Biochemist: The target is a bacterial polar amino acid transport system substrate-binding protein.

Target sequence: MKCLFLTIFILTTAVSAYAQDYKATLAKMPIYAESAEKGVLVDLVKAIESQSGEKINLVIEPFARSLHNVVSGKADFHMPLIAIPGIDMTTLDYDYSTETIFHVNFVLYTKKGSNISIDKLQNSKVETDIAHLPYFNFPIKGSSNLELSLKKVSAGRIDAFIFADFASDPLVKKNNLTNIKRDLFKVYDVKIIIPKNGAGGKTDKFLSETISKLKANGTYDKIMGPIEMPYDNWQL

Starting minibinder: MRRRVVLFVNPAPAEFAEDPVELRALREAGRRFEAARDRSGGGLSNLQEALELFSRLDWAALEEEERAS

Here is the predicted structure of the unmutated complex.
Amino acid sequence: MKCLFLTIFILTTAVSAYAQDYKATLAKMPIYAESAEKGVLVDLVKAIESQSGEKINLVIEPFARSLHNVVSGKADFHMPLIAIPGIDMTTLDYDYSTETIFHVNFVLYTKKGSNISIDKLQNSKVETDIAHLPYFNFPIKGSSNLELSLKKVSAGRIDAFIFADFASDPLVKKNNLTNIKRDLFKVYDVKIIIPKNGAGGKTDKFLSETISKLKANGTYDKIMGPIEMPYDNWQL
Amino acid sequence: MRRRVVLFVNPAPAEFAEDPVELRALREAGRRFEAARDRSGGGLSNLQEALELFSRLDWAALEEEERAS
């Protein structure tokens, strides 16, 4: 059963189509979407619903299932997802919505006083989160424990750790790792996922128009502030 | 229906996955990519290649292994 056919049927009843039921699916994850009532992205969906007057049916589920439900047409949009530059979009079973909803800063964590530079990491002992190994075009080892990897950097047992500051910075602070230096490695856009060929379509326009209004009235920044932090070059 | 998943595009680290099947899948995918890159002498560095490797994971088989263990 194809999502496009169901969408077309809804559009062909446009005379009475002022009541739109969108289906949103969010990846279950700390901070972003912990339950149907808790999370920054849950608050964003509720704000989109309130701003637009359109009904949004919300489901929180594991990332893999959430993304699959958009690909299969069971949901209209999914978030979050990192948009990787240079990916051939024609090979994917989904599309990006137009709006970037936040950014993720990948940060290089090294021991203060080391001579580690971004352009020469291939000769260094570097770790990153095991699920993100493909982000790097040099030999880098997978970590299953961010806290341990950061402690190893502080102890000089590895040369560097690279990963997202929203997950890593709290561990640096919790462990009081005052001898770690932070440098920005790369910033990635995070987007909403819609069905394949959906860019510029009804759902994309709905999200873009509504998010634009939320940005203009200040509601967006209040909701997204906890996870939309520009890179801040602080040091302990 | 296939449950092909693009796992590397999640902004969260693997250890944030609360679903034990998802956590195991993320770690196994990372281990397979690391081993493939090591066998190629570090030549496997393309995120597109990684997405192809992960699209071939059989999620139903991983779920069955998790239930059996």
């Amino acid at each position: 059963m194809k999502c496009l056919f169901l969408t077309i049927f809804i559009l062909t009843t446009a005379v009475s189509a002022y009541a739109q039921d969108y289906k949103a699916t969010l990846a279950k994850m700390p901070i972003y979407a912990e339950s149907a009532e808790k999370g920054v992205l849950v608050d964003l969906v509720k704000a989109i619903e309130s701003q637009s007057g359109e009904k949004i049916n919300l489901v929180i589920e594991p990332f893999a299932r959430s993304l699959h439900n958009v690909v299969s047409g069971k949901a209209d949009f999914h978030m979050p997802l990192i948009a990787i530059p240079g990916i051939d979009m024609t090979t994917l079973d989904y599309d990006y919505s137009t709006e970037t909803i936040f950014h993720v800063n990948f940060v290089l964590y090294t021991k203060k006083g080391s001579n580690i530079s971004i352009d020469k990491l291939q000769n260094s002992k570097v770790e990153t989160d095991i699920a993100h190994l493909p982000y790097f075009n040099f030999p880098i080892k997978g970590s299953s424990n961010l806290e341990l990897s950061l402690k190893k950097v502080s102890a000089g047992r590895i040369d560097a750790f690279i990963f997202a500051d929203f997950a890593s910075d709290p561990l640096v602070k919790k462990n009081n790792l005052t001898n770690i230096k932070r440098d920005l490695f790369k910033v990635y856009d995070v987007k909403i996922i819609i069905p394949k060929n959906g860019a510029g379509g009804k759902t994309d326009k709905f999200l873009s128009e509504t998010i634009s209004k939320l940005k203009a009235n200040g509601t967006y920044d209040k909701i997204m502030g906890p996870i939309e932090m520009p890179y801040d070059n602080w040091q302990l | 229906m296939r449950r092909r998943v693009v796992l590397f595009v999640n902004p969260a680290p693997a250890e944030f996955a609360e679903d034990p099947v998802e956590l195991r899948a993320l770690r196994e995918a990372g281990r397979r990519f690391e081993a493939a890159r090591d066998r190629s002498g570090g030549g496997l560095s393309n995120l597109q290649e990684a997405l192809e490797l992960f699209s071939r994971l059989d999620w139903a088989a991983l779920e069955e292994e998790e239930r059996a263990s």

Structural biologist: Every structure and binding outcome here is computed rather than measured.

Biochemist: I'm tempted to drop the binder substitution E34Y from the panel. Would that mean missing a better binder?

Structural biologist: No, drop it; predicted binding declines sharply. In the binder's first helix, E34 rests against target L133 and K141 and hydrogen-bonds to the backbone of G142. With tyrosine, no reliable binding arrangement emerges. A bulky ring is probably a poor replacement for a carboxylate that accepts a backbone hydrogen bond.

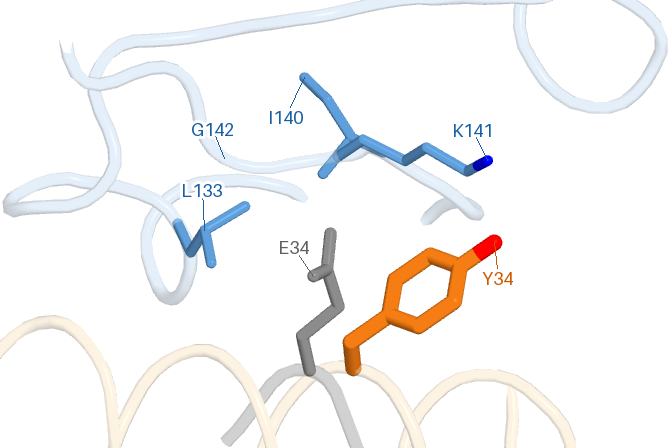
E34Y beside target L133, I140, K141 and G142, with the old side chain gray, the new one orange and target residues blue. Throughout, dashed lines are the polar contacts of just the one model drawn; the discussion ignores those that don't recur across predictions.

Biochemist: Is V9S favourable or unfavourable for binding?

Structural biologist: Favourable, by prediction, so V9S becomes the working design. In the binder's N-terminal loop, V9 touches target F63 and L81 and forms a backbone hydrogen bond with I82. Serine gives up only F63. Binder R4 also gains contacts with target L92 and D93, though a few others fade. A smaller side chain may let the loop settle more comfortably.

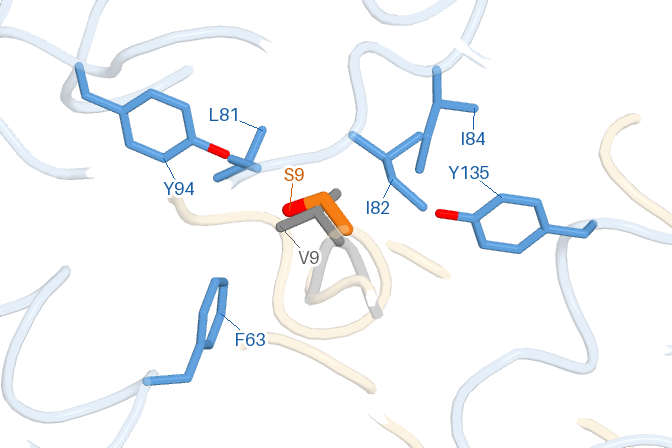
V9S among target F63, L81, I82, I84, Y94 and Y135.

Biochemist: Is S9F an upgrade or a downgrade?

Structural biologist: A predicted downgrade. Phenylalanine keeps serine's contacts and adds target I84 and Y94, but binder R4 loses its hydrogen bonds to target D93, and binder V5 leaves target Y94. The ring may displace the neighbouring stretch of loop, so touching more residues need not help.

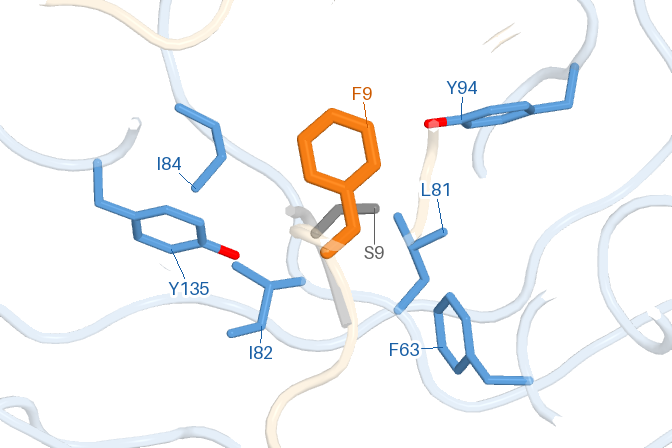
S9F among target F63, L81, I82, I84, Y94 and Y135.

Biochemist: Would dropping R31Y mean missing a better binder?

Structural biologist: No, it is expected to bind far worse. R31, in the binder's first helix, only grazes target I130, yet the tyrosine variant cannot be placed on the target with confidence. That faint contact doesn't explain so large a loss.

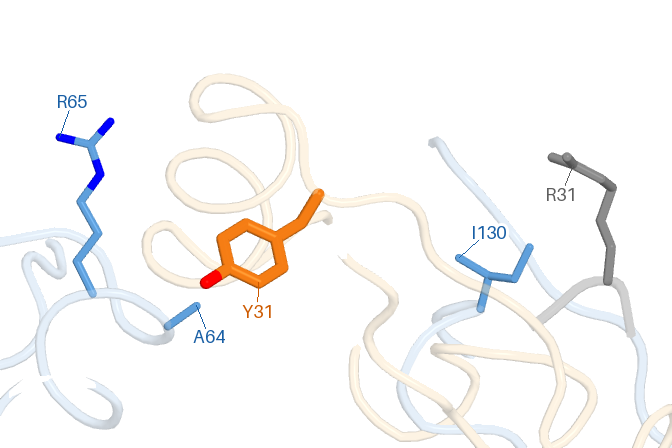
R31Y laid onto the earlier design's pose, near target A64, R65 and I130.

Biochemist: State whether A12I is favourable or unfavourable.

Structural biologist: Strongly unfavourable in the prediction. Binder A12, in the loop, sits against target M29. Isoleucine reaches target F166 as well, but the binder shifts and its R4 loses target L92 and D93. I infer that the snug arrangement has too little room for a branched side chain.

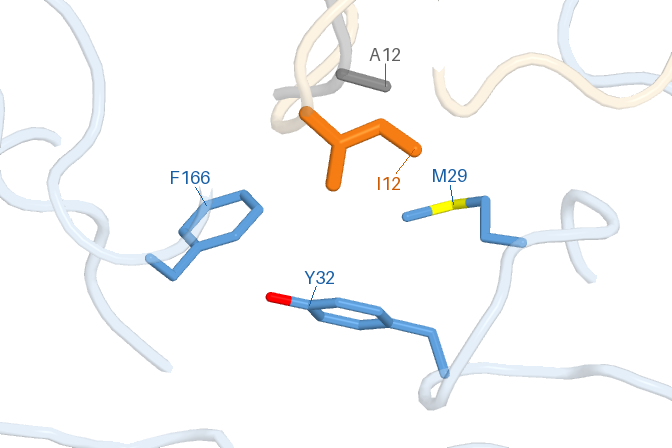
A12I beside target M29, Y32 and F166.

Biochemist: For binding to the target, is F16D an upgrade or a downgrade?

Structural biologist: A large predicted downgrade. F16, in the binder's loop, lies against target P30, and aspartate leaves no convincing complex. Aromatic rings pair well with proline, whereas a short, charged side chain would cover little of that nonpolar surface.

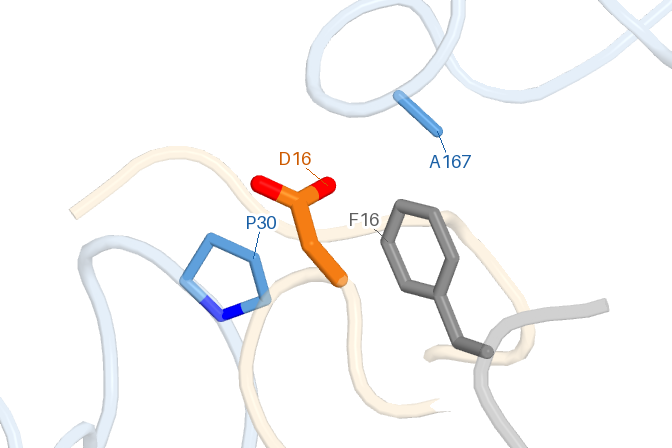
F16D laid onto the earlier design's pose, near target P30 and A167.

Biochemist: Suppose I leave out E65Q. Do I miss a better binder?

Structural biologist: No, predicted binding is about the same, and the working design keeps E65. This glutamate in the binder's second helix forms a salt bridge with target R65, while glutamine makes no lasting contact. The bridge appears dispensable, perhaps because binder E66 can pair with the same arginine.

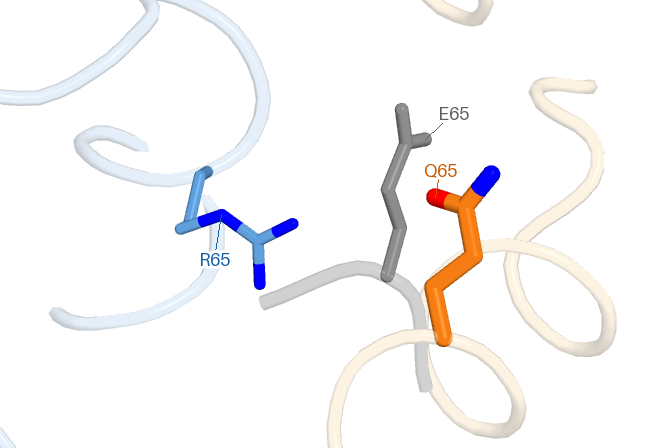
E65Q beside target R65.

Biochemist: Is E22L favourable or unfavourable?

Structural biologist: Very unfavourable, as modelled. E22, in the binder's first helix, touches target A64 and hydrogen-bonds to its backbone. Leucine leans on target F63 instead and cannot make that bond, and binder R4, V5 and P11 each lose a contact. The site seems to need a polar partner for the target's backbone.

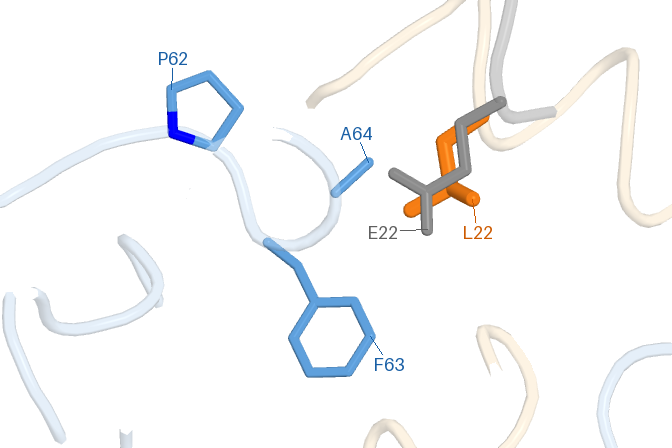
E22L beside target P62, F63 and A64.

Biochemist: Upgrade or downgrade for R27G?

Structural biologist: A computed downgrade. Binder R27 just brushes target I130 and S144, and glycine still brushes I130. Farther away, binder W59 loses target H68, and binder E66 loses its salt bridge with target R65. Glycine may loosen the first helix, where it sits, since little changes in its own contacts.

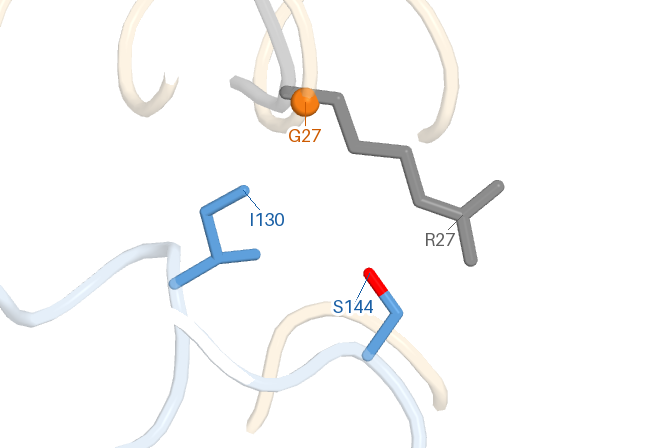
R27G near target I130 and S144.

Biochemist: I'm tempted to drop E15M. Would I be passing over a better binder?

Structural biologist: No, predicted binding falls steeply. In the binder's loop, E15 touches target L146 and hydrogen-bonds to its backbone, despite the nearby negative charge of target D129. Methionine goes to target H132, F163 and F166 instead, and the binder moves. The hydrogen bond may matter more than relief from that repulsion.

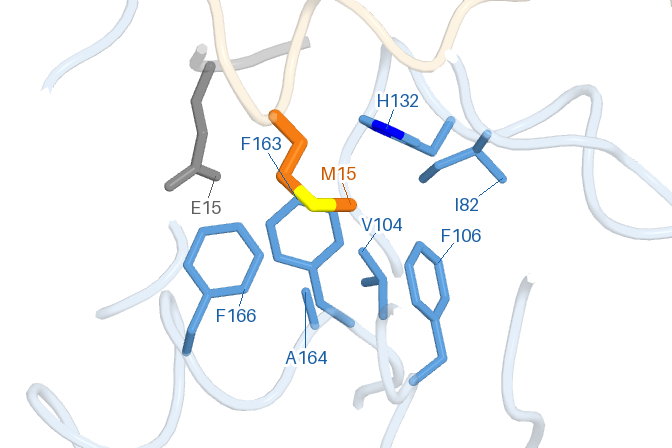
E15M, with the old binder laid onto the new pose, among target I82, V104, F106, H132, F163, A164 and F166.

Biochemist: State whether F54P is favourable or unfavourable for binding.

Structural biologist: Unfavourable, the prediction says. F54, in the binder's second helix, covers target A131 and P134, while proline holds no stable contact. Besides removing that hydrophobic cover, proline lacks the backbone NH that a helix needs, and either could account for the decline.

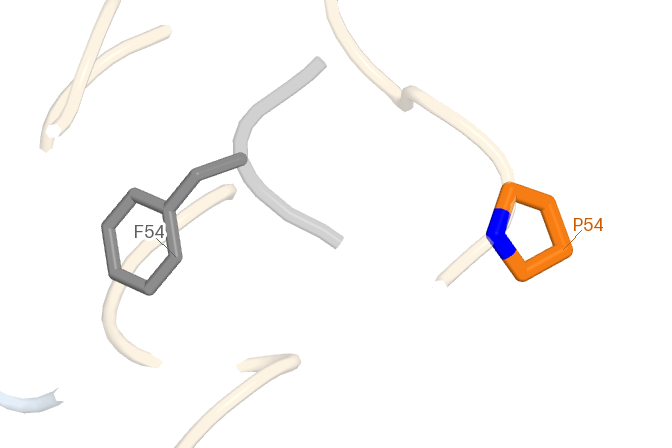
F54P, with the old binder laid onto the new pose and no target residue close enough to be drawn.

Biochemist: Is the N10W variant an upgrade or a downgrade?

Structural biologist: An expected downgrade. Binder N10 touches target F63, and its backbone hydrogen-bonds to target H132. Tryptophan keeps both and adds target M29, but binder R4, V5 and V6 lose contacts earlier in the loop. Fitting the large ring may pull that stretch out of place.

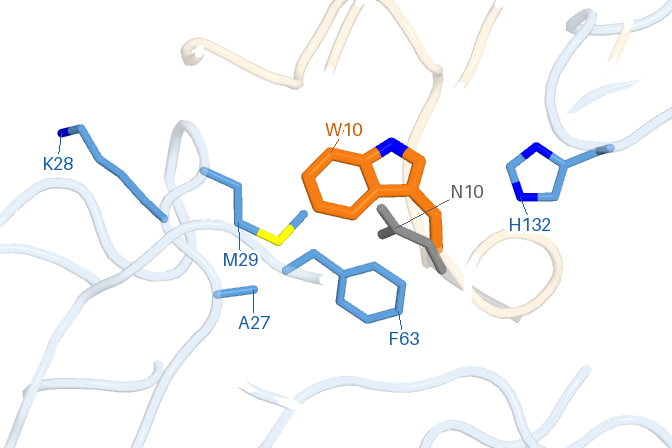
N10W among target A27, K28, M29, F63 and H132.

Biochemist: If F8R comes off the panel, is a better binder lost?

Structural biologist: No, it is predicted to bind much worse. F8, in the binder's loop, nestles against target I84, P134 and Y135, with a backbone hydrogen bond to Y135. With arginine, the binder sits differently altogether and R8 meets target F166. The original hydrophobic patch probably accommodates a charge poorly.

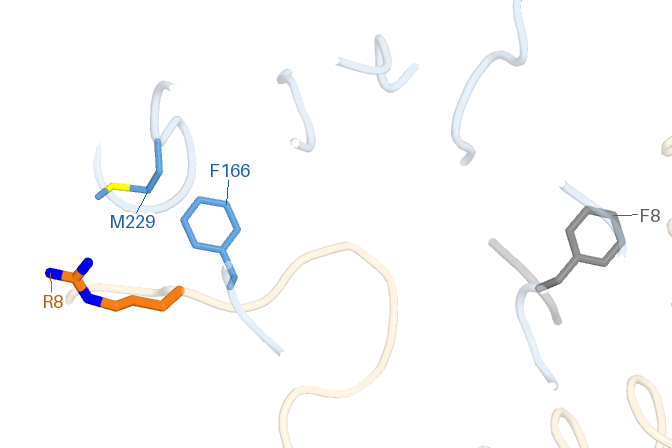
F8R, with the old binder laid onto the new pose, near target F166 and M229.

Biochemist: Is E15H favourable or unfavourable?

Structural biologist: Markedly unfavourable in the model. Histidine loses glutamate's hold on target L146 and finds no persistent partner, and the binder shifts. Polarity alone seems insufficient; the carboxylate's reach and hydrogen-bonding geometry may be what count.

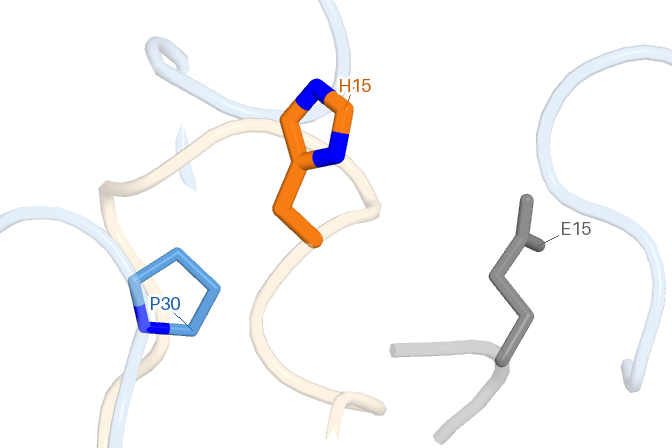
E15H, with the old binder laid onto the new pose, near target P30.

Biochemist: And is E15F an upgrade or a downgrade?

Structural biologist: A steep predicted downgrade. Phenylalanine makes no sustained target contact, and the binder again slides. All three replacements lose the hydrogen bond to target L146, which suggests that it helps hold the loop in register.

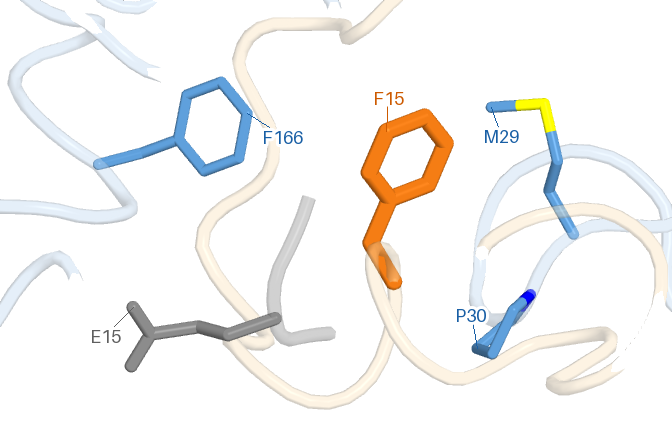
E15F, with the old binder laid onto the new pose, near target M29, P30 and F166.

Biochemist: Would dropping E18I cost me a better binder?

Structural biologist: No, computed binding declines greatly. E18, in the binder's loop, lies against target K28 and forms a salt bridge with it. Isoleucine only skims target K28, M29 and P30, and the binder is displaced. Unlike the bridge from binder E65, this one may help position the loop.

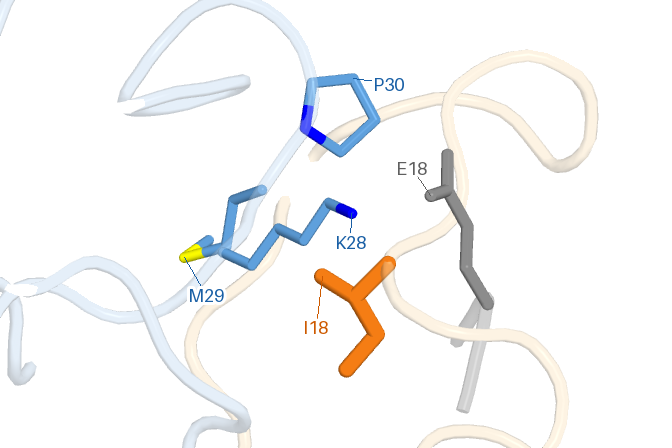
E18I, with the old binder laid onto the new pose, near target K28, M29 and P30.

Biochemist: State whether P11L is favourable or unfavourable.

Structural biologist: Predicted to be unfavourable. Binder P11 fits against target P80, I82 and F166. Leucine keeps these and adds target M29, Y32, F102 and V104, while binder R4 and V5 lose contacts. Proline's restraint on the loop's backbone may be worth more than the extra hydrophobic surface.

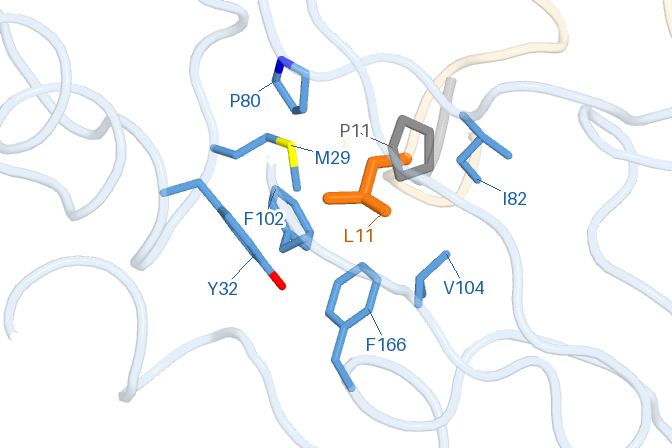
P11L among target M29, Y32, P80, I82, F102, V104 and F166.

Biochemist: For binding, is S45D an upgrade or a downgrade?

Structural biologist: A predicted upgrade, so it joins V9S in the working design. S45, in the loop before the binder's second helix, has no regular target partner, and aspartate barely reaches target N137. The N-terminal loop readjusts: binder V5 gains a backbone hydrogen bond with target D93, V6 meets target Y94 and L7 meets target I87, while R4 and V5 give up other contacts. Aspartate might stabilise the start of the helix, but its own contact doesn't explain the gain.

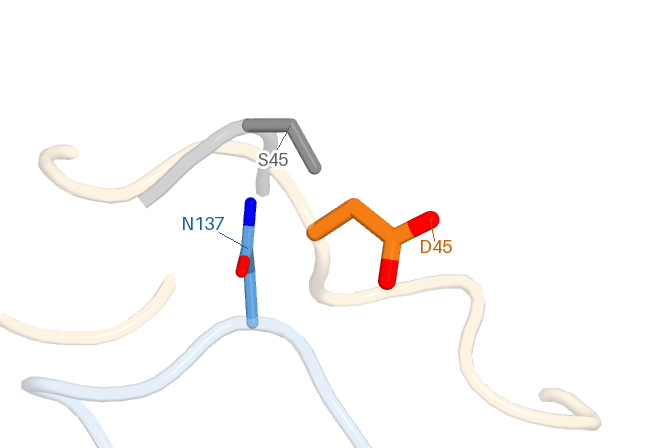
S45D near target N137.

Biochemist: Which design is best overall?

Structural biologist: V9S/S45D, which has a confidently modelled interface and is predicted to bind far better than the start.

Its sequence: MRRRVVLFSNPAPAEFAEDPVELRALREAGRRFEAARDRSGGGLDNLQEALELFSRLDWAALEEEERAS

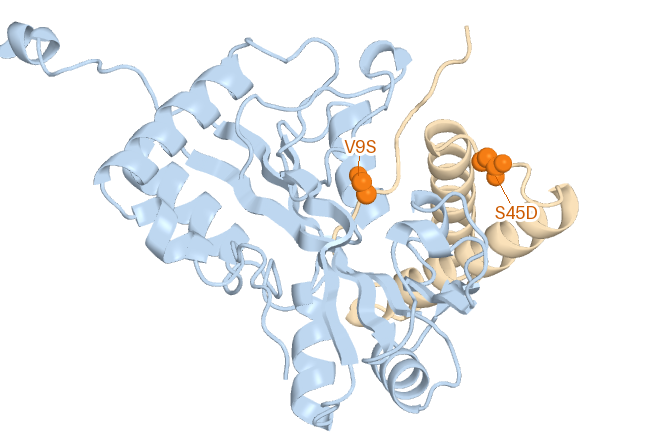
The whole final complex, with the target pale blue, the binder pale orange and the side chains that differ from the start as orange spheres.

Biochemist: What does this target want from a binder?

Structural biologist: The predictions favour an extended loop held by hydrogen bonds and closely fitted side chains. At binder position 9 they prefer serine, which in the final model bonds to the backbone of target I82 through both its backbone and its side chain. They favour keeping N10, P11 and A12 compact, with aromatic F8 and F16 on nonpolar surfaces and F54 over target A131 and P134. Binder L47, L51 and W59 also form part of the interface, though their importance is untested.

They also favour glutamates at binder positions 15, 22 and 34, facing the target's backbone at L146, F63 or A64, and G142. Binder E18 is worth retaining, and aspartate is preferred at 45, whereas position 65 tolerates glutamine.

The predictions argue against extra bulk at positions 9 to 12, charges in place of F8 or F16, hydrophobic replacements for the anchoring glutamates, and glycine or proline at the helical positions tried. Even a residue that hardly touches the target, such as binder R31, may not be free to change.